The target is 3-dehydroquinate dehydratase from Acaryochloris marina, an enzyme of the shikimate pathway. The binding site consists of an exposed strand and the helices and loops around it. The binder is a 125-residue nanobody.

Target sequence: MSRPSILVLHGPNLNLLGQREPGIYGSVTLEKINQQLLSLAESLKCNIEFYQSNHEGNLVDSIQEALGCHNGILINAAAYTHTSVAIRDALAAVAIPAVEVHLSNIYRREDFRHHSFIAPIVIGQISGFGAQSYSLGLQALIHHLQTQT

Starting nanobody: EVQLVESGGGLVQPGGSLRLSCAASGFTISSYIMAWFRQAPGKEREGVSGILSSVDITYYADSVKGRFTISSDNAKNTVYLQMNSLRPEDTAVYYCARTDPNVIGSFRPKYYDYWGKGTLVTVSS

Modelled complex:
């Protein structure tokens, strides 16, 4: 496979990370996460693209548009993880290998966060390591793509 | 009114260099992703490079990595593309474009809401 192309999807409210109350929510921002992933992508010899939206339909459209363009999807669907059949069905339909990530350990949170609509159709999940969940997820996804060649 | 004005195009021999400029008005370039695209005759518009200067993120198409460098001067509200080791395949009209910072690394033209008129770069012996 030539340089794999990865789409990173950030769901609702992730654009607000680290922008207020840094003593409570930490100082990491979405831009910093994306910057770290861009650097990691260079060392992993992959191309990477990022998209954030608060809108379920925009995330669905982005997933559909990945068909024929991207080899893997790294997704933090945020709240839509727990509610969205639409995102689940889009991921299933394109059948692009996907890894689900979360900043927090969702099983330590409210009961309604313990179910993921996305989990049954992704190749794996990484949660609870903050920004490192994304870095670990990218590595796992690239490893998966390399073992398919 | 948002405007993007490219300059610096011209005729250059293979192996040569050019520096393109994109002067922006009507917005602050550090608040957006600024990108360069190019379109050769008979081909689709393709991404070249992008920058989000507020956090020093830059990215490049594979075909130009190591030869082209994107940069900005936020005080002049201007984005630059330094093109070195030019090849005939780099011949194209080069466009400056803007998109929202929620899209990073993408060269899909549909995400870019404002475009310049372009500047022609010809690489020929």
């Amino acid at each position: 496979m030539s340089r794999p192309s990865i789409l990173v999807l950030h769901g609702p409210n992730l654009n607000l990370l680290g922008q207020r109350e840094p003593g409570i929510y930490g100082s990491v921002t979405l831009e910093k996460i994306n910057q770290q992933l861009l650097s990691l992508a260079e060392s992993l010899k992959c191309n990477i693209e990022f998209y954030q939206s608060n809108h379920e339909g925009n995330l669905v459209d982005s997933i559909q548009e990945a068909l024929g363009c991207h080899n893997g999807i790294l997704i933090n669907a945020a709240a839509y993880t727990h509610t969205s059949v639409a995102i689940r069905d889009a991921l299933a339909a394109v059948a692009i290998p996907a890894v689900e990530v979360h900043l927090s350990n969702i099983y330590r949170r409210e009961d309604f966060r313990h179910h993921s609509f996305i989990a049954p159709i992704v190749i794996g999940q990484i949660s609870g390591f903050g920004a490192q969940s994304y870095s670990l997820g990218l590595q796992a996804l690239i490893h998966h793509l390399q073992t398919q060649t | 009114e948002v405007q993007l004005v490219e300059s610096g195009g011209g005729l250059v021999q293979p192996g040569g260099s050019l520096r393109l400029s994109c002067a922006a008005s009507g917005f602050t370039i550090s608040s957006y992703i600024m990108a360069w695209f190019r379109q050769a005759p008979g081909k689709e518009r393709e991404g070249v490079s992008g920058i989000l200067s507020s956090v020093d993120i830059t990215y490049y198409a594979d075909s130009v990595k190591g030869r082209f460098t994107i940069s900005s001067d936020n005080a002049k509200n201007t984005v630059y593309l330094q093109m070195n080791s030019l090849r005939p395949e780099d011949t194209a009209v080069y466009y400056c474009a803007r998109t929202d910072p929620n899209v990073i690394g993408s060269f899909r033209p549909k995400y870019y809401d404002y475009w310049g008129k372009g500047t022609l770069v010809t690489v020929s012996s």

Residues are numbered sequentially along each chain, not by an antibody scheme. Every structure and change in binding here is predicted, not measured. Each mutant is compared with the parent sequence, meaning the best design so far.

## Y111K

Does Y111K bind at least as well as the parent sequence? Yes, it is predicted to surpass it. In the binder's CDR3, Tyr111 rests against target Tyr51, whereas lysine forms a salt bridge with target Glu65. A positive charge probably suits this acidic patch, even though binder Arg108 loses some contacts nearby. This mutant becomes the parent sequence.

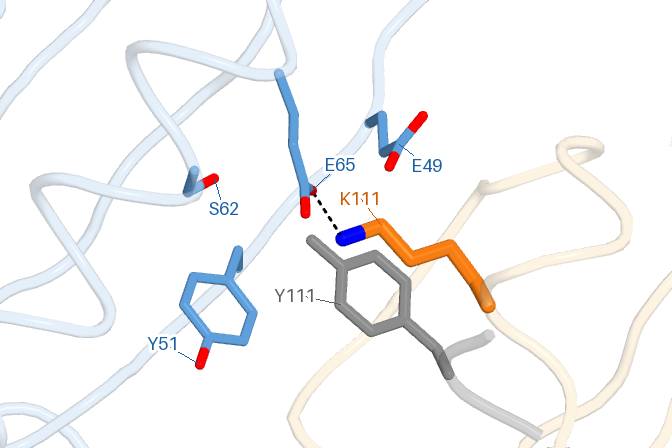
Y111K near target Glu49, Tyr51 and Glu65, with the old side chain gray, the new one orange and target residues blue. Each close-up shows one of several predicted models, with close polar atoms joined by dashes; the text counts only contacts that most of the models share.

## S106Y

If we swap in S106Y, does the binder hold on any differently? Yes, its predicted hold is far weaker. Ser106 in CDR3 hydrogen-bonds to target Glu49. Tyrosine gives up that bond and reaches the target's Leu7, Tyr51 and Glu65, while binder Arg108 loses its salt bridge to Glu49. The ring seems to disrupt more than it adds, and Ser106 stays.

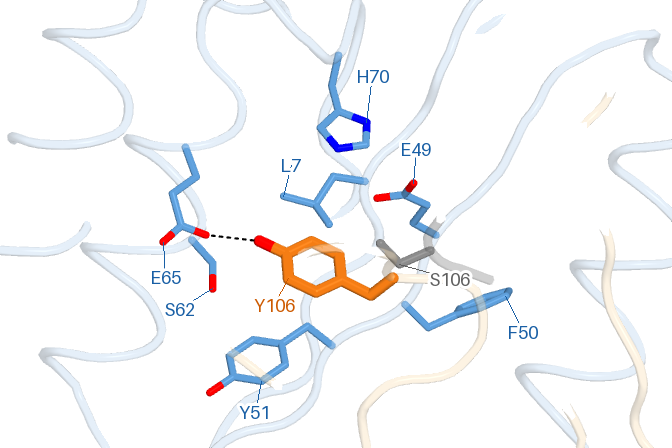
S106Y among target Leu7, Glu49, Tyr51 and Glu65.

## T58N

Is T58N a good or a bad idea? Neither, as predicted binding holds about steady. Thr58 in CDR2 only grazes target Leu38 and asparagine makes no lasting contact, so little seems to be at stake. The parent sequence is kept.

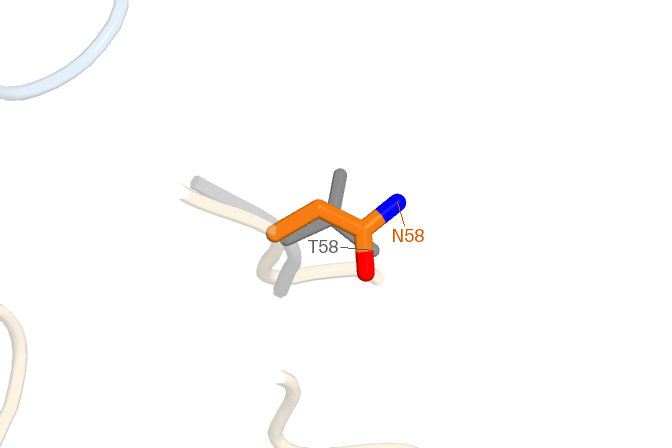
T58N, with no target residue close enough to be drawn.

## D56A/R108P

Would D56A/R108P hurt binding? Yes, it is predicted to hurt badly. Asp56 in CDR2 only brushes target Gln35, but Arg108 in CDR3 forms a salt bridge with target Glu49. The mutant cannot be placed reliably on the target and is dropped. Proline removes the charge and constrains the loop, making it the likelier cause, though the substitutions are not tested separately.

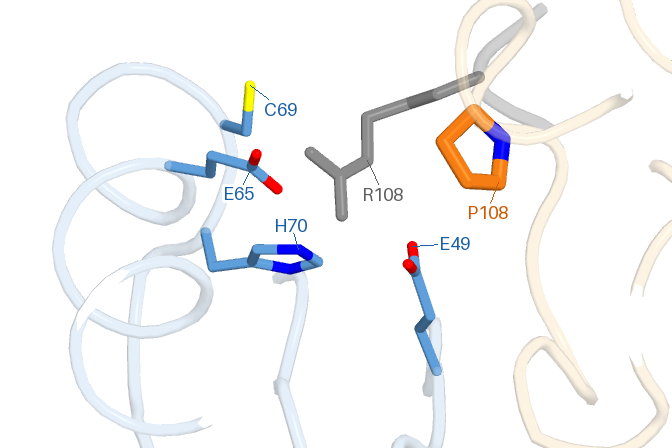
R108P laid onto the earlier design's pose, near target Glu49, Glu65 and His70.

## D56N/S106G

With D56N/S106G, is binding tightened or loosened? Loosened, according to the prediction. Binder residue 56 remains at the fringe of target Gln35, while glycine at 106 loses serine's hydrogen bond and nearly all contact with target Glu49. The missing hydroxyl is the more plausible cause, and the pair is set aside.

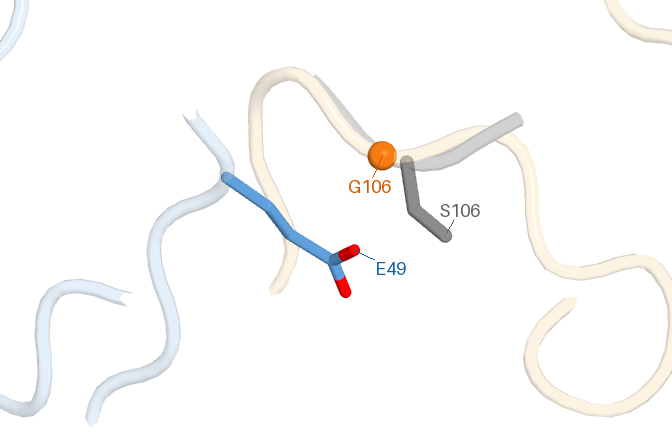
S106G beside target Glu49.

## Y59N/V103W

What is the expected affinity change for Y59N/V103W? A decrease. In CDR2, asparagine loses Tyr59's faint contact with target Leu38. In CDR3, Val103 lies against target Tyr51, and tryptophan spreads further, onto the target's Leu7, Glu49 and Ser62. Its neighbor Asn102 loses a hydrogen bond and packing with target Gln52. The large ring may unsettle the loop, but either substitution could contribute, and neither is kept.

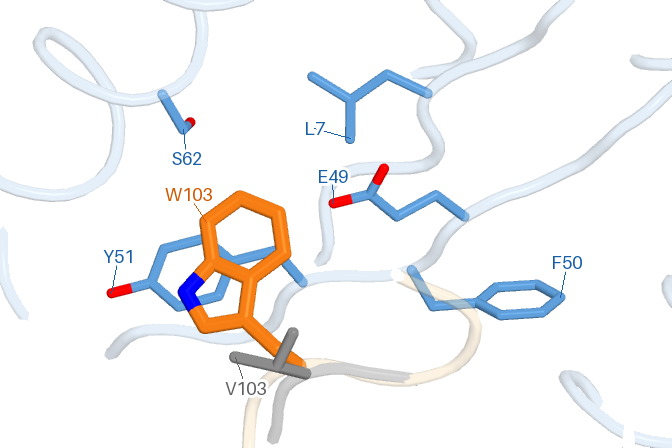
V103W among target Leu7, Glu49, Tyr51 and Ser62.

## I104L

Does I104L at least match the parent sequence? Yes, it is predicted to do better. Both side chains at this CDR3 position sit against target Phe50, with a backbone hydrogen bond to it. Leucine also reaches target Asn34, a contact the starting design has but the parent sequence lacks. Branching farther from the backbone may give a better fit between strand and helix. Leu104 is carried forward.

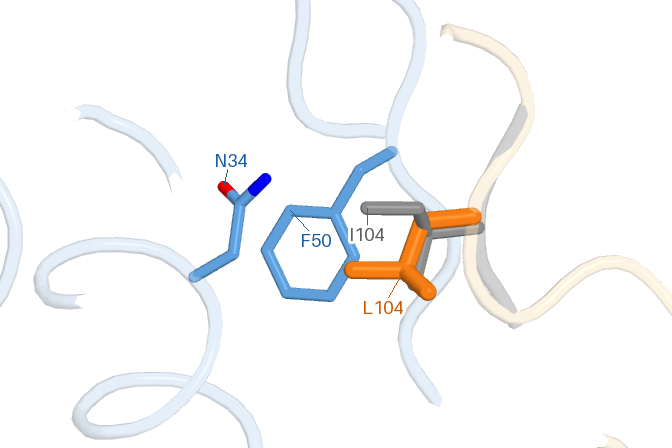
I104L beside target Asn34 and Phe50.

## V103Y

Does V103Y change the binder's grip? Not really; the predicted grip is about the same. Tyrosine leans on target Tyr51 as valine does, while binder Asn102 loses its backbone-to-backbone bond with target Gln52. A ring appears to be tolerated here without any net gain, so the parent sequence stands.

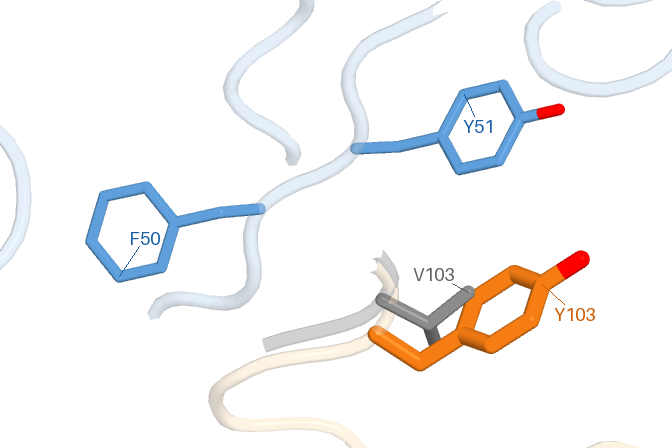
V103Y beside target Phe50 and Tyr51.

## S106H

Is S106H a good idea for binding? It looks like a bad one, with a large predicted drop. Histidine keeps serine's contacts with target Glu49 and adds a hydrogen bond to the backbone of target Phe50. However, binder Arg108 loses its salt bridge to target Glu65. As with tyrosine, a larger residue at 106 seems to disturb that arginine. Serine remains.

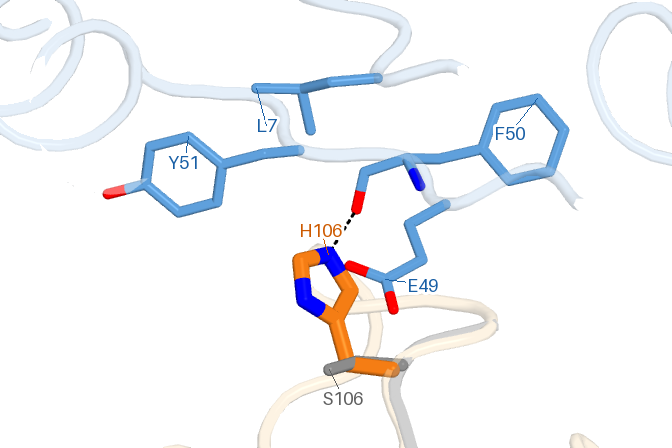
S106H near target Glu49, Phe50 and Tyr51.

## P101K/G105A

Would P101K/G105A harm binding? No, it is expected to help. Both positions lie in CDR3. Pro101 has no stable contact, and lysine only skims target Glu31. Gly105 hardly meets the target's Ile48 and Glu49, whereas alanine settles against target Phe50. Binder Lys110 also gains a salt bridge to target Glu65. The added methyl group, the added charge or a change in loop shape could be responsible. Both substitutions enter the parent sequence.

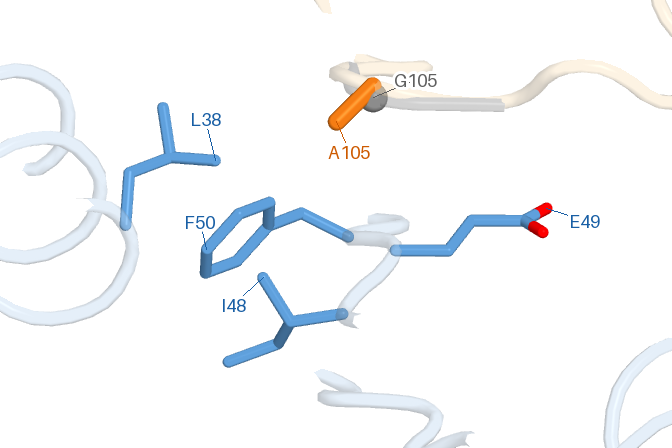
G105A near target Leu38, Ile48, Glu49 and Phe50.

## V55T/R108E

Does V55T/R108E tighten or loosen binding? The prediction is that it loosens. Threonine in CDR2 preserves Val55's contact with target Glu31. Glutamate at 108 forfeits arginine's salt bridges to the target's Glu49 and Glu65, and binder Lys110 loses its bridge too. Placing an acid near two others probably explains the decline, though its effect is not isolated. The mutant is discarded.

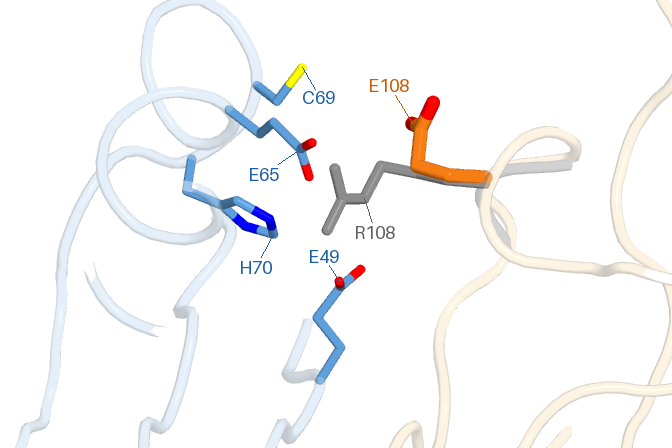
R108E near target Glu49, Glu65 and His70.

## D56N/V103R

How is affinity expected to change with D56N/V103R? It should increase. Binder residue 56 still only brushes target Gln35. Arginine at 103 keeps valine's packing on target Tyr51 and adds a salt bridge to target Glu49, although binder Lys110 loses its bridge to target Glu65. The new charge pair is the likely benefit, but D56N removes a negative charge near an acidic surface and may also help. Both are carried forward.

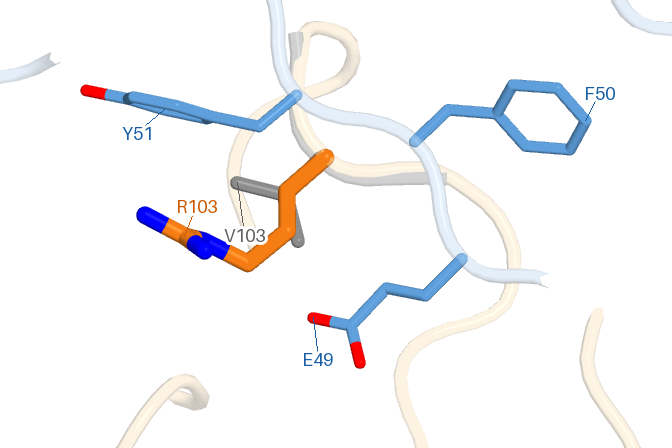
V103R beside target Glu49, Phe50 and Tyr51.

## R103G

Is R103G at least as good as the parent sequence? No, it is predicted to fall far short. Glycine has no side chain to pair with target Glu49 or cover target Tyr51, and no dependable bound arrangement emerges. Since valine and tyrosine also serve here, lost packing and a looser loop probably matter as well as lost charge. Arg103 stays.

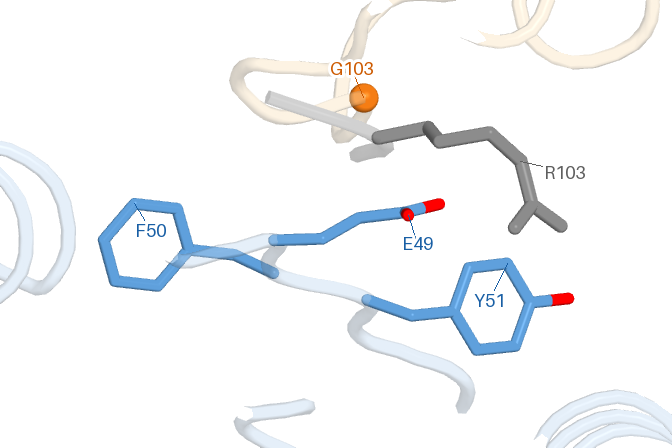
R103G beside target Glu49, Phe50 and Tyr51.

## I57L/S106R

With I57L/S106R swapped in, does the binder hold on differently? Yes, it loses much of its modelled hold. Ile57 in CDR2 touches the target's Glu31 and Gln35; leucine keeps Gln35 but trades Glu31 for Leu38 and Phe50. Arginine at 106 lies against target Glu49 without serine's hydrogen bond or a salt bridge. Framework Asp62 also loses its bridge to target Arg3, suggesting that the binder shifts. This fits the other results at 106, though I57L may share the blame. Neither is kept.

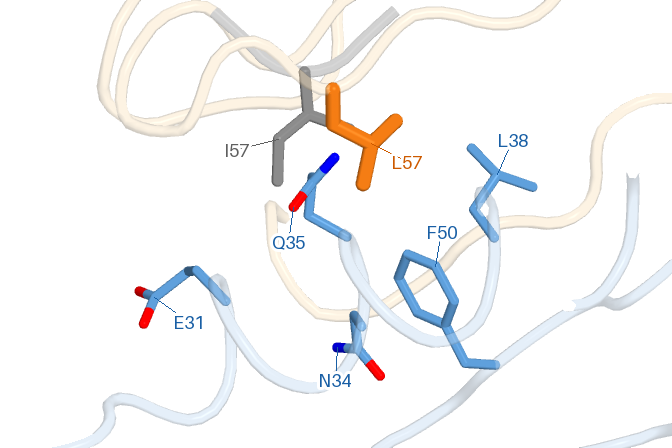
I57L among target Glu31, Gln35, Leu38 and Phe50.

## L52V/R103G

Is L52V/R103G good or bad for binding? Bad, with a steep predicted fall. Leu52 in CDR2 has only marginal contact with target Glu31, while Arg103 engages the target's Glu49 and Tyr51. The mutant's placement is uncertain, as with R103G alone, so L52V offers no evident rescue. The parent sequence is unchanged.

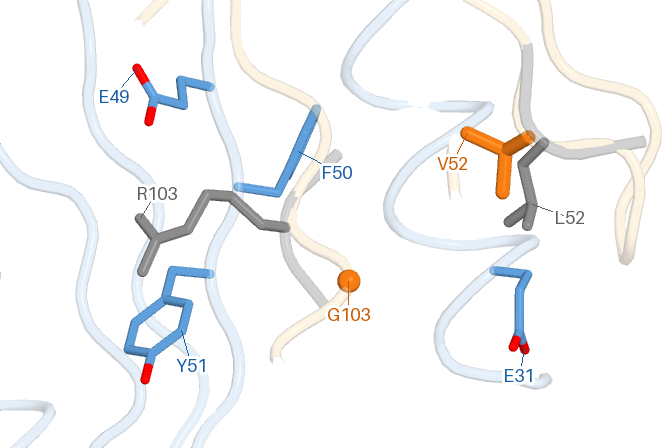
L52V/R103G laid onto the earlier design's pose, near target Glu31, Glu49, Phe50 and Tyr51.

## L104R

Would L104R hurt how the binder sticks? Yes, severely, by the prediction. Leu104 nestles against the target's Asn34 and Phe50, and with arginine the model finds no convincing way to bind. A long, charged side chain probably fits poorly where leucine covers an aromatic ring. Leucine is retained.

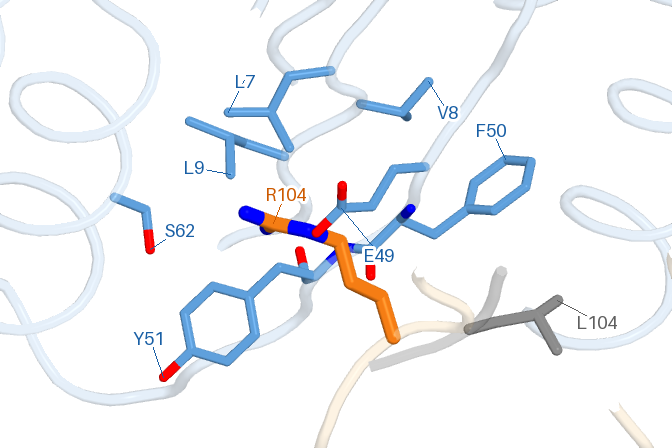
L104R laid onto the earlier design's pose, near target Leu7, Glu49, Phe50 and Tyr51.

## What this target wants

The best design carries D56N/P101K/V103R/I104L/G105A/Y111K. It is predicted to bind far better than the starting nanobody, with a confidently modelled interface.

Final sequence: EVQLVESGGGLVQPGGSLRLSCAASGFTISSYIMAWFRQAPGKEREGVSGILSSVNITYYADSVKGRFTISSDNAKNTVYLQMNSLRPEDTAVYYCARTDKNRLASFRPKKYDYWGKGTLVTVSS

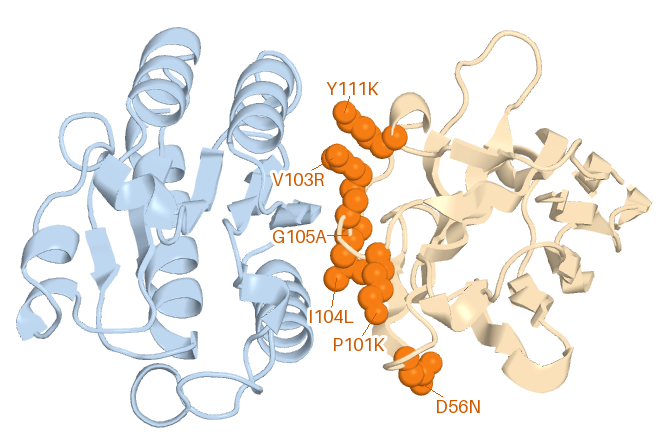
The whole final complex, with the target pale blue, the binder pale orange and side chains that differ from the start as orange spheres.

The predictions favor a CDR3 that lies along the target strand from Glu49 to Gln52, held by backbone hydrogen bonds from binder Asn102 and Leu104. They favor leucine at 104 and, less certainly, alanine at 105 to cover target Phe50. They also favor positive side chains at binder positions 103, 108 and 111, facing the target's Glu49 and Glu65, with residue 103 also covering target Tyr51. Position 106 does best as serine, small and able to hydrogen-bond to Glu49.

Around this core, binder Val55 and Ile57 rest on the helix bearing target Glu31 and Gln35. Framework Asp62 and Lys65 pair with target Arg3 and Glu42, respectively.

The predictions argue against bulky residues at 106, glycine at 103 and arginine at 104. Mutants with glycine at 106, or proline or glutamate at 108, also fare poorly, although each carries a second substitution. Extra contacts and positive charge appear to help only where they leave the loop's existing fit intact.